# Fitting a nanobody to ribosomal protein uS19

The nanobody in this tutorial covers a largely helical surface of small ribosomal subunit protein uS19 from Sulfurihydrogenibium sp., where hydrophobic side chains lie among charged and polar ones. All structures and binding changes described here are predictions of a computational model, not experimental observations.

Target sequence: MGYKGKWNERNKNPYVNEKILKKIIKMNETGERKIIKVWDRSCTITQEMVGHTIAVYNGQKFIPVYIQPEMVGHKLGEFSLTRTFRGHPDKSAKVVKKK

Starting nanobody: QVQLVESGGGLVQAGGSLRLSCAVSGRTDNINYVGWFRQAPGKEREFVATISWAAGVALYADSVKGRFTISRDTAKNMVFLQMNSLKIEDTALYYCAVKELGPRLRVMRPENYDYWGQGTQVTVSS

Modelled complex:
Amino acid sequence: MGYKGKWNERNKNPYVNEKILKKIIKMNETGERKIIKVWDRSCTITQEMVGHTIAVYNGQKFIPVYIQPEMVGHKLGEFSLTRTFRGHPDKSAKVVKKK
Amino acid sequence: QVQLVESGGGLVQAGGSLRLSCAVSGRTDNINYVGWFRQAPGKEREFVATISWAAGVALYADSVKGRFTISRDTAKNMVFLQMNSLKIEDTALYYCAVKELGPRLRVMRPENYDYWGQGTQVTVSS
Repeated sequence: MGYKGKWNERNKNPYVNEKILKKIIKMNETGERKIIKVWDRSCTITQEMVGHTIAVYNGQKFIPVYIQPEMVGHKLGEFSLTRTFRGHPDKSAKVVKKK
Repeated sequence: QVQLVESGGGLVQAGGSLRLSCAVSGRTDNINYVGWFRQAPGKEREFVATISWAAGVALYADSVKGRFTISRDTAKNMVFLQMNSLKIEDTALYYCAVKELGPRLRVMRPENYDYWGQGTQVTVSS
């Protein structure tokens, strides 16, 4: 469900970090589900990554991102916001839920 | 809907080299991985190498690492297996296979590949 949509139409030649993808593929083969830390916010999310939690650097800290099928084709950085907004003028909003 | 034709097999002396080719045709817009598998007489089909179609990331069986190189040409819909330093144990029928996009995430398992070629024989002599 959703595996071919945005991926195929928007990202004909997507940037994928080979080291990240190799690590994910190896974890899938063994059933391992370690959280990995990633600096490369520009890396495209691939189907292999679904079901993993990737801690993506936001410029200050690593934000854990649980990869869902709907995220395939997007960039890792889209889900690791570079801004933590805690002092909103009307009411403070907490950071997004971690998984 | 996807058709695969292997070529490049043959007879070669131990220590020699061969290059296998796999031509992929039909509906190619849903390819996830293209891999090489092999089967010797009386043995199970075993994983050799696979490459992600979009990303070009290659993976290898331990028995062939450093000797074999998989590559692909997405413009020509071709996949290649360069086999160097061939051993008698490499003798087998070599198959090209396509795994389509989908929820099955393990790419070294032959049962997860959807389309298969007829195979090309590689025979390594001493």

Numbering is sequential along each chain and follows no antibody scheme. At the start, the binder's CDR1 loop meets target I25 and E48, CDR2 covers a strip from target W7 to I25, and CDR3 reaches target N28, E29 and Q47. Each mutant is compared with the parent sequence, meaning the best design so far, and its replacements are carried forward only if it improves on that parent.

## Along the CDR3 loop

What happens when P103N exchanges a rigid CDR3 proline for asparagine? The replacement is predicted to be neutral. Neither side chain makes lasting contact with the target, so there is probably little to gain or lose.

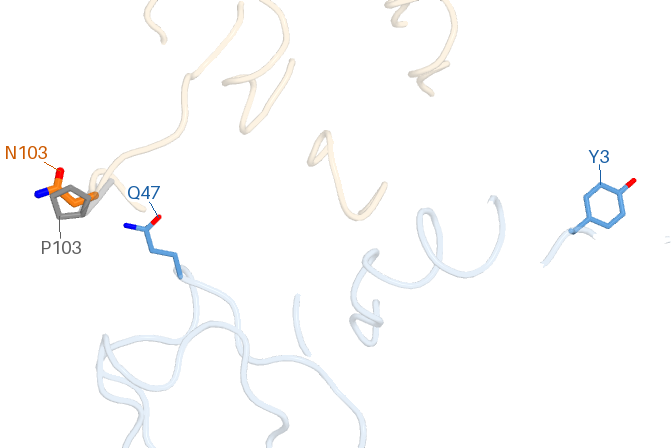
P103N near target Y3 and Q47, with the old side chain in gray, the new one in orange and target residues in blue. Throughout, dashed lines are the polar contacts of just the one model drawn; the text follows the consensus of the predictions, so the two can differ.

How does the loop respond to R106L with V107P? Predicted binding is unchanged. Binder R106 hydrogen-bonds to the backbone of target N28 and rests against E29, whereas leucine simply packs against both. Proline, which has no backbone NH, loses the bond from binder V107 to target E29 but meets I25.

Elsewhere, binder L105 gains contact with target E48, while binder Y33 leaves target I25 and binder M108 lets go of target E29. The new packing may offset these losses.

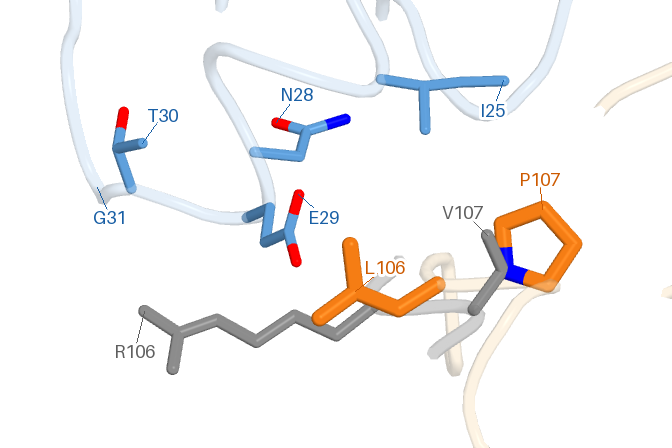
R106L and V107P beside target I25, N28 and E29.

What do two aromatic rings, P103F and M108Y, do to CDR3? Together they are predicted to be neutral. Binder F103 finds no stable partner. Y108 keeps methionine's packing and backbone hydrogen bond with target E29 and also reaches I25, so an added contact need not mean a better design.

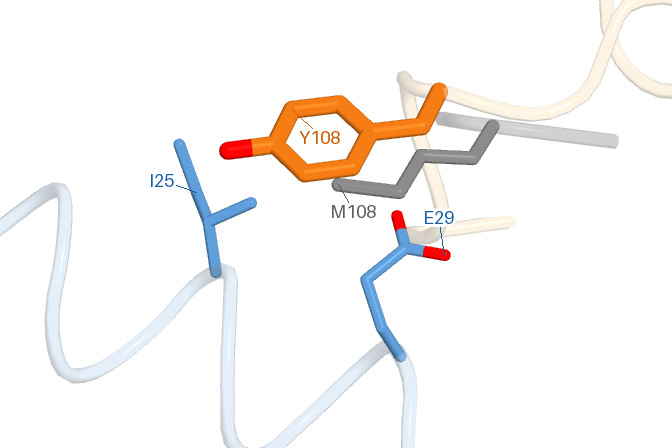
M108Y with target I25 and E29.

Does R109K, one positive CDR3 side chain for another, make a difference? It leaves predicted binding essentially unchanged. Both residues only graze target E29, and the charge is preserved.

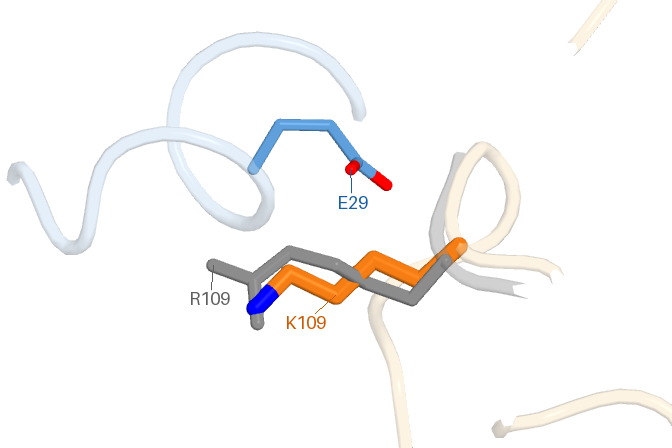
R109K next to target E29.

What follows when L105G and R106S shorten two CDR3 neighbors? Predicted binding is far weaker. In the parent sequence, binder L105 lies against target N28 and Q47, and binder R106 engages target N28 and E29. The mutant cannot be placed reliably on the target, so loss of these contacts is only a likely explanation, and this pair alone cannot show which replacement matters more.

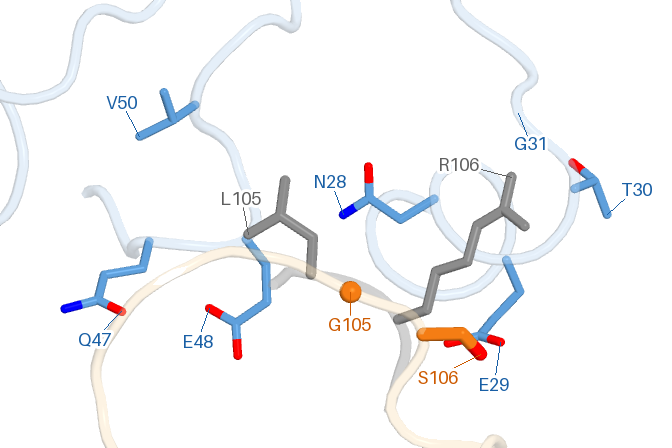
L105G and R106S overlaid on the parent's pose, with target N28, E29, Q47 and E48.

And if R106Y is made alone? It is predicted to be strongly deleterious, with no dependable bound structure. Losing arginine's hydrogen bond to target N28 is unlikely to be the whole cause, since leucine was tolerated here alongside V107P. A rigid ring may fit poorly beside target N28 and E29.

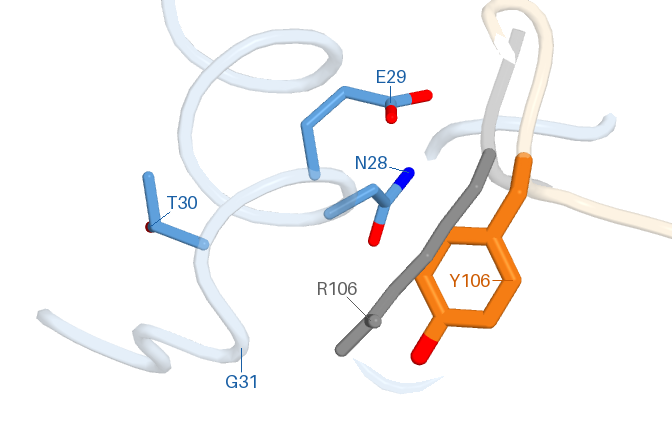
R106Y beside target N28, E29, T30 and G31.

## Across the three binding loops

How does a mutant with Y33K in CDR1 and V57G in CDR2 fare? Its predicted binding is greatly reduced. Binder Y33 ordinarily touches target I25 and hydrogen-bonds to E48, while binder V57 nestles against target E18, L21 and K22. The mutant's placement is uncertain, but removing both the ring and the valine side chain plausibly strips away much of the packing on this helical face.

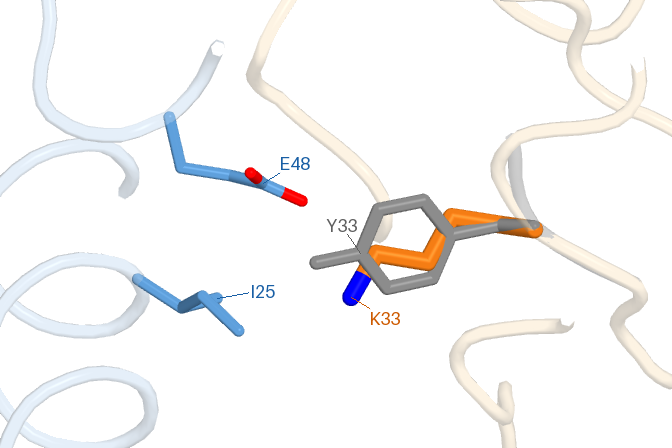
Y33K overlaid on the parent's pose, with target I25 and E48.

What about L105Y with M108K in CDR3? The pair is predicted to be deleterious. Yet binder Y105 still meets target N28 and Q47, and binder K108 retains the packing and backbone bond with target E29. The contacts do not explain this result.

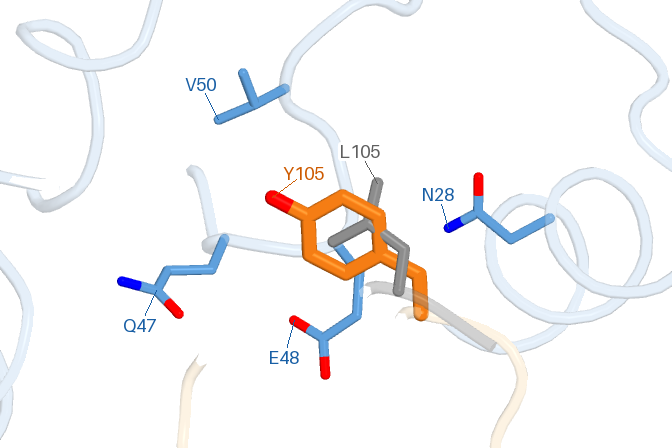
L105Y among target N28, Q47, E48 and V50.

What does L105G do by itself? Predicted binding is weaker. Leucine's packing against target N28 and Q47 gives way to glancing contact with N28 and E29, suggesting that this site needs a side chain to fill it. The decline is smaller than when R106S accompanied it, so that replacement probably did harm of its own.

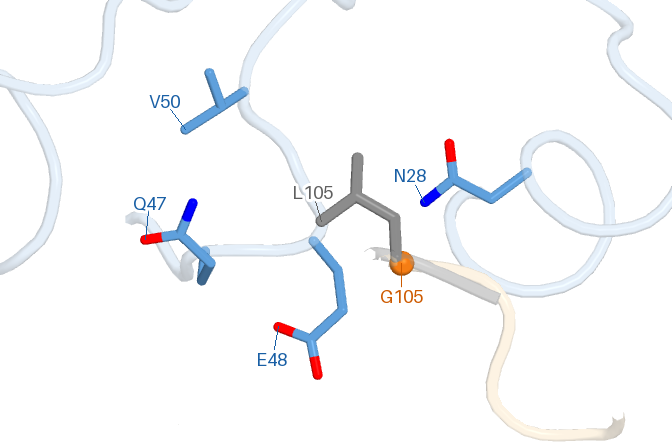
L105G with target N28, Q47, E48 and V50.

Where do G102L and R109H, both in CDR3, leave the design? They reduce predicted binding. The backbone hydrogen bond from binder G102 to target Q47 disappears, as does the bond from binder R106 to target N28. Binder H109 skims target E29 much as arginine did. Glycine may permit a loop shape that leucine disfavors, although neither replacement is tested alone.

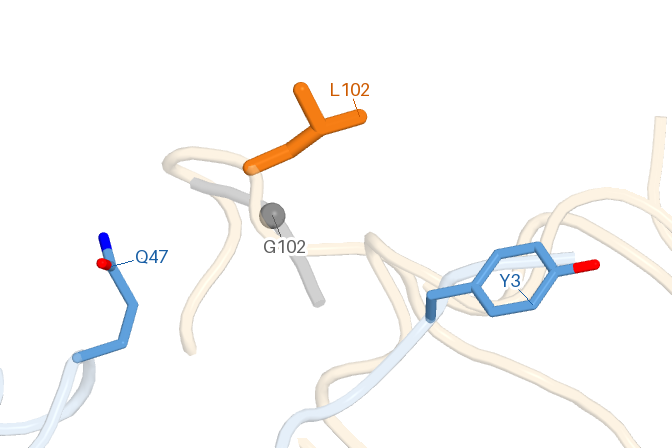
G102L near target Y3 and Q47.

What comes of combining G56Y in CDR2 with R106D in CDR3? Predicted binding is much weaker, and no trustworthy bound arrangement emerges. Binder G56 only brushes target E18, but tyrosine demands far more room. Aspartate at binder position 106 would put a negative charge beside target E29, where arginine used to lie. Either effect could contribute.

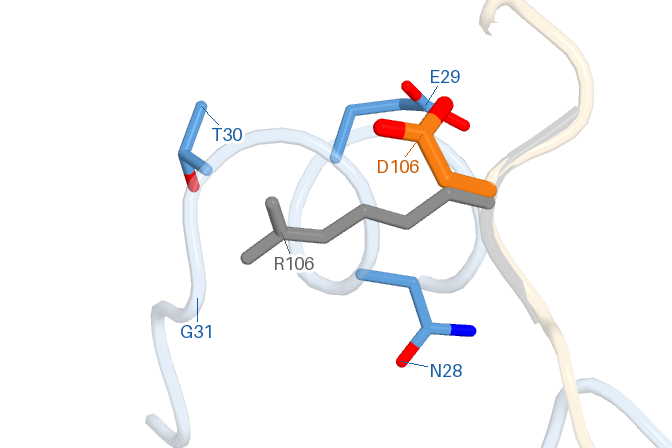
R106D overlaid on the parent's pose, with target N28, E29, T30 and G31.

## Around target Q47 and E48

How does CDR1 take the polar-to-hydrophobic replacement N32I? It is predicted to be highly deleterious. Binder N32 makes only faint contact with target Q47 and E48, and the mutant has no reliable pose, so contacts alone cannot account for the loss. Isoleucine may suit these polar surroundings poorly or alter the loop's shape.

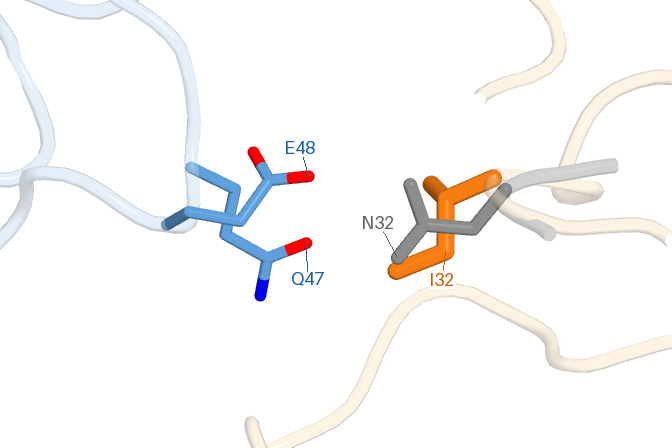
N32I beside target Q47 and E48.

What if Y33W enlarges the neighboring CDR1 ring? Predicted binding is improved, and this mutant becomes the parent sequence. Tryptophan keeps tyrosine's packing against target I25 and E48, still hydrogen-bonds to E48, and extends to L21. In addition, binder N32 now bonds to target E48, and binder V107 meets target I25. The indole seems to suit this mixed surface because it offers a broad hydrophobic face along with a hydrogen-bond donor.

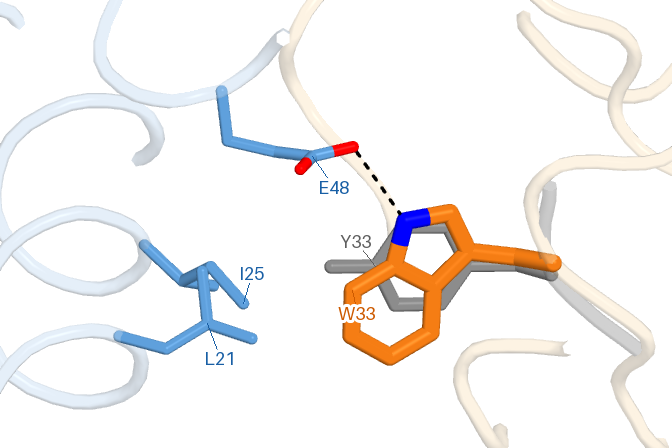
Y33W with target L21, I25 and E48.

What happens when two leucines turn polar, through L59D in CDR2 and L105Q in CDR3? The pair is predicted to be beneficial, and both join W33 in the parent sequence. Binder L59 lay against target K22 and I25, whereas aspartate keeps the K22 contact and forms a salt bridge with K26.

Binder L105 offered only packing, against target N28 and Q47. Glutamine lies against target N28 and E48 and hydrogen-bonds to target R33 and the backbone of Q47, E48 and V50. Binder M108 also gains contact with target I25. An amide can both donate and accept hydrogen bonds, which probably suits this site, but the credit cannot be divided between the replacements.

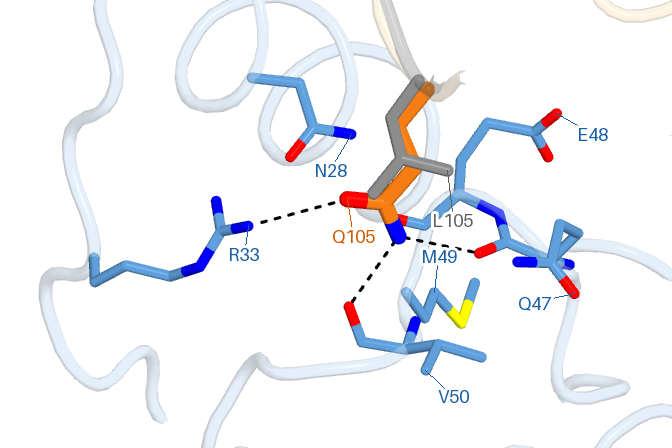
L105Q among target N28, R33, Q47, E48 and V50.

## CDR2 and its neighbors

What is the effect of S52Y in CDR2 together with P103N in CDR3? Predicted binding is stronger, and both are carried forward. Binder S52 scarcely reaches target L21, while tyrosine settles against L21 and T46. Binder position 103 stays at the fringe, near target Q47. Since P103N was neutral earlier, tyrosine is the likelier cause, though that test used a different parent sequence.

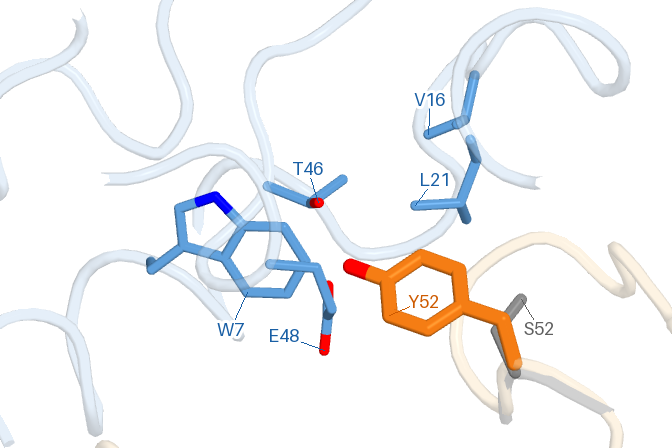
S52Y with target W7, V16, L21, T46 and E48.

Do A54L in CDR2 and N103T in CDR3 shift the balance? Predicted binding is unchanged, so neither is kept. Leucine retains alanine's contact with target P14 and adds W7, with no evident net benefit. Threonine, like asparagine, hardly engages target Q47.

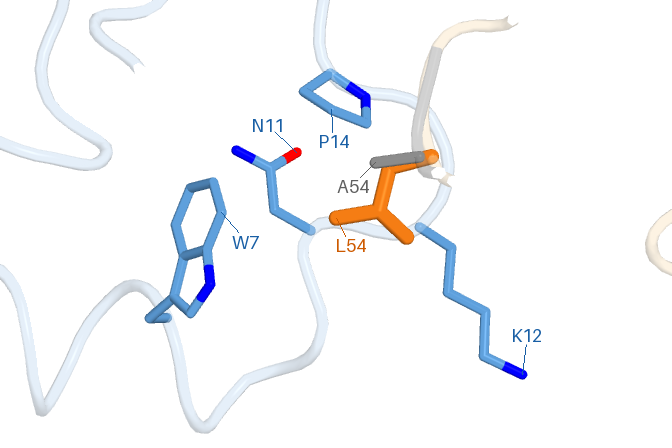
A54L near target W7, N11, K12 and P14.

How do D29N in CDR1 and Y52E in CDR2 affect the design? They sharply reduce predicted binding and leave the bound structure unresolved. Binder D29 bonds to target N8 through its backbone, which asparagine could in principle also do. Glutamate would replace the ring against target L21 and T46 with a charge, a plausible but unisolated cause of the loss.

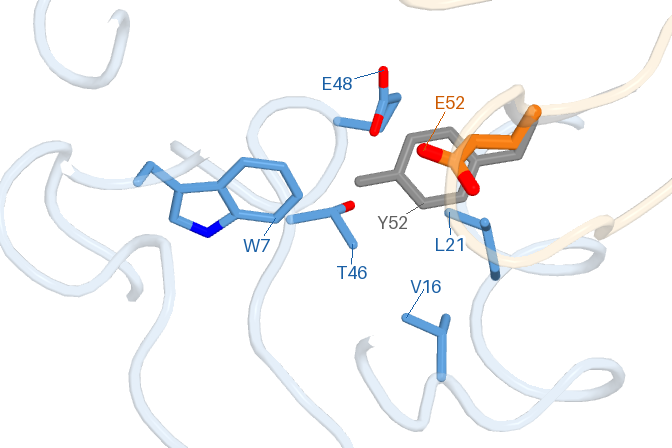
Y52E overlaid on the parent's pose, with target W7, V16, L21, T46 and E48.

## The whole interface

The best design carries Y33W, S52Y, L59D, P103N and L105Q. Its predicted binding is far stronger than that of the starting nanobody, and its interface is modelled with confidence.

Its sequence: QVQLVESGGGLVQAGGSLRLSCAVSGRTDNINWVGWFRQAPGKEREFVATIYWAAGVADYADSVKGRFTISRDTAKNMVFLQMNSLKIEDTALYYCAVKELGNRQRVMRPENYDYWGQGTQVTVSS

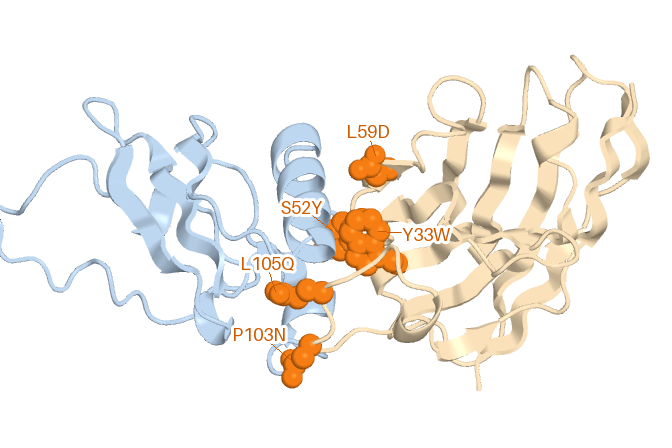
The final complex, with the target in pale blue, the binder in pale orange and side chains that differ from the start as orange spheres.

The predictions favor large aromatic side chains at binder positions 33 and 52, covering target L21, I25 and T46 while keeping a hydrogen bond to E48. Binder A55 and V57 extend this packing toward target V16. Glutamine at binder position 105, favored together with D59, supplies hydrogen bonds to target R33 and the backbone around E48. D59 still touches target K22 in the final model, but its salt bridge does not persist.

In CDR3, the predictions support keeping G102 and the stretch from R106 to M108, which holds target N28 and E29 through packing and hydrogen bonds involving backbone atoms. Binder position 103 tolerates varied side chains. The clearest things to avoid are isoleucine at binder position 32, glycine at 105 and tyrosine at 106. Paired replacements also warn, less directly, against charges at 33 or 52, glycine at 57, and serine or aspartate at 106.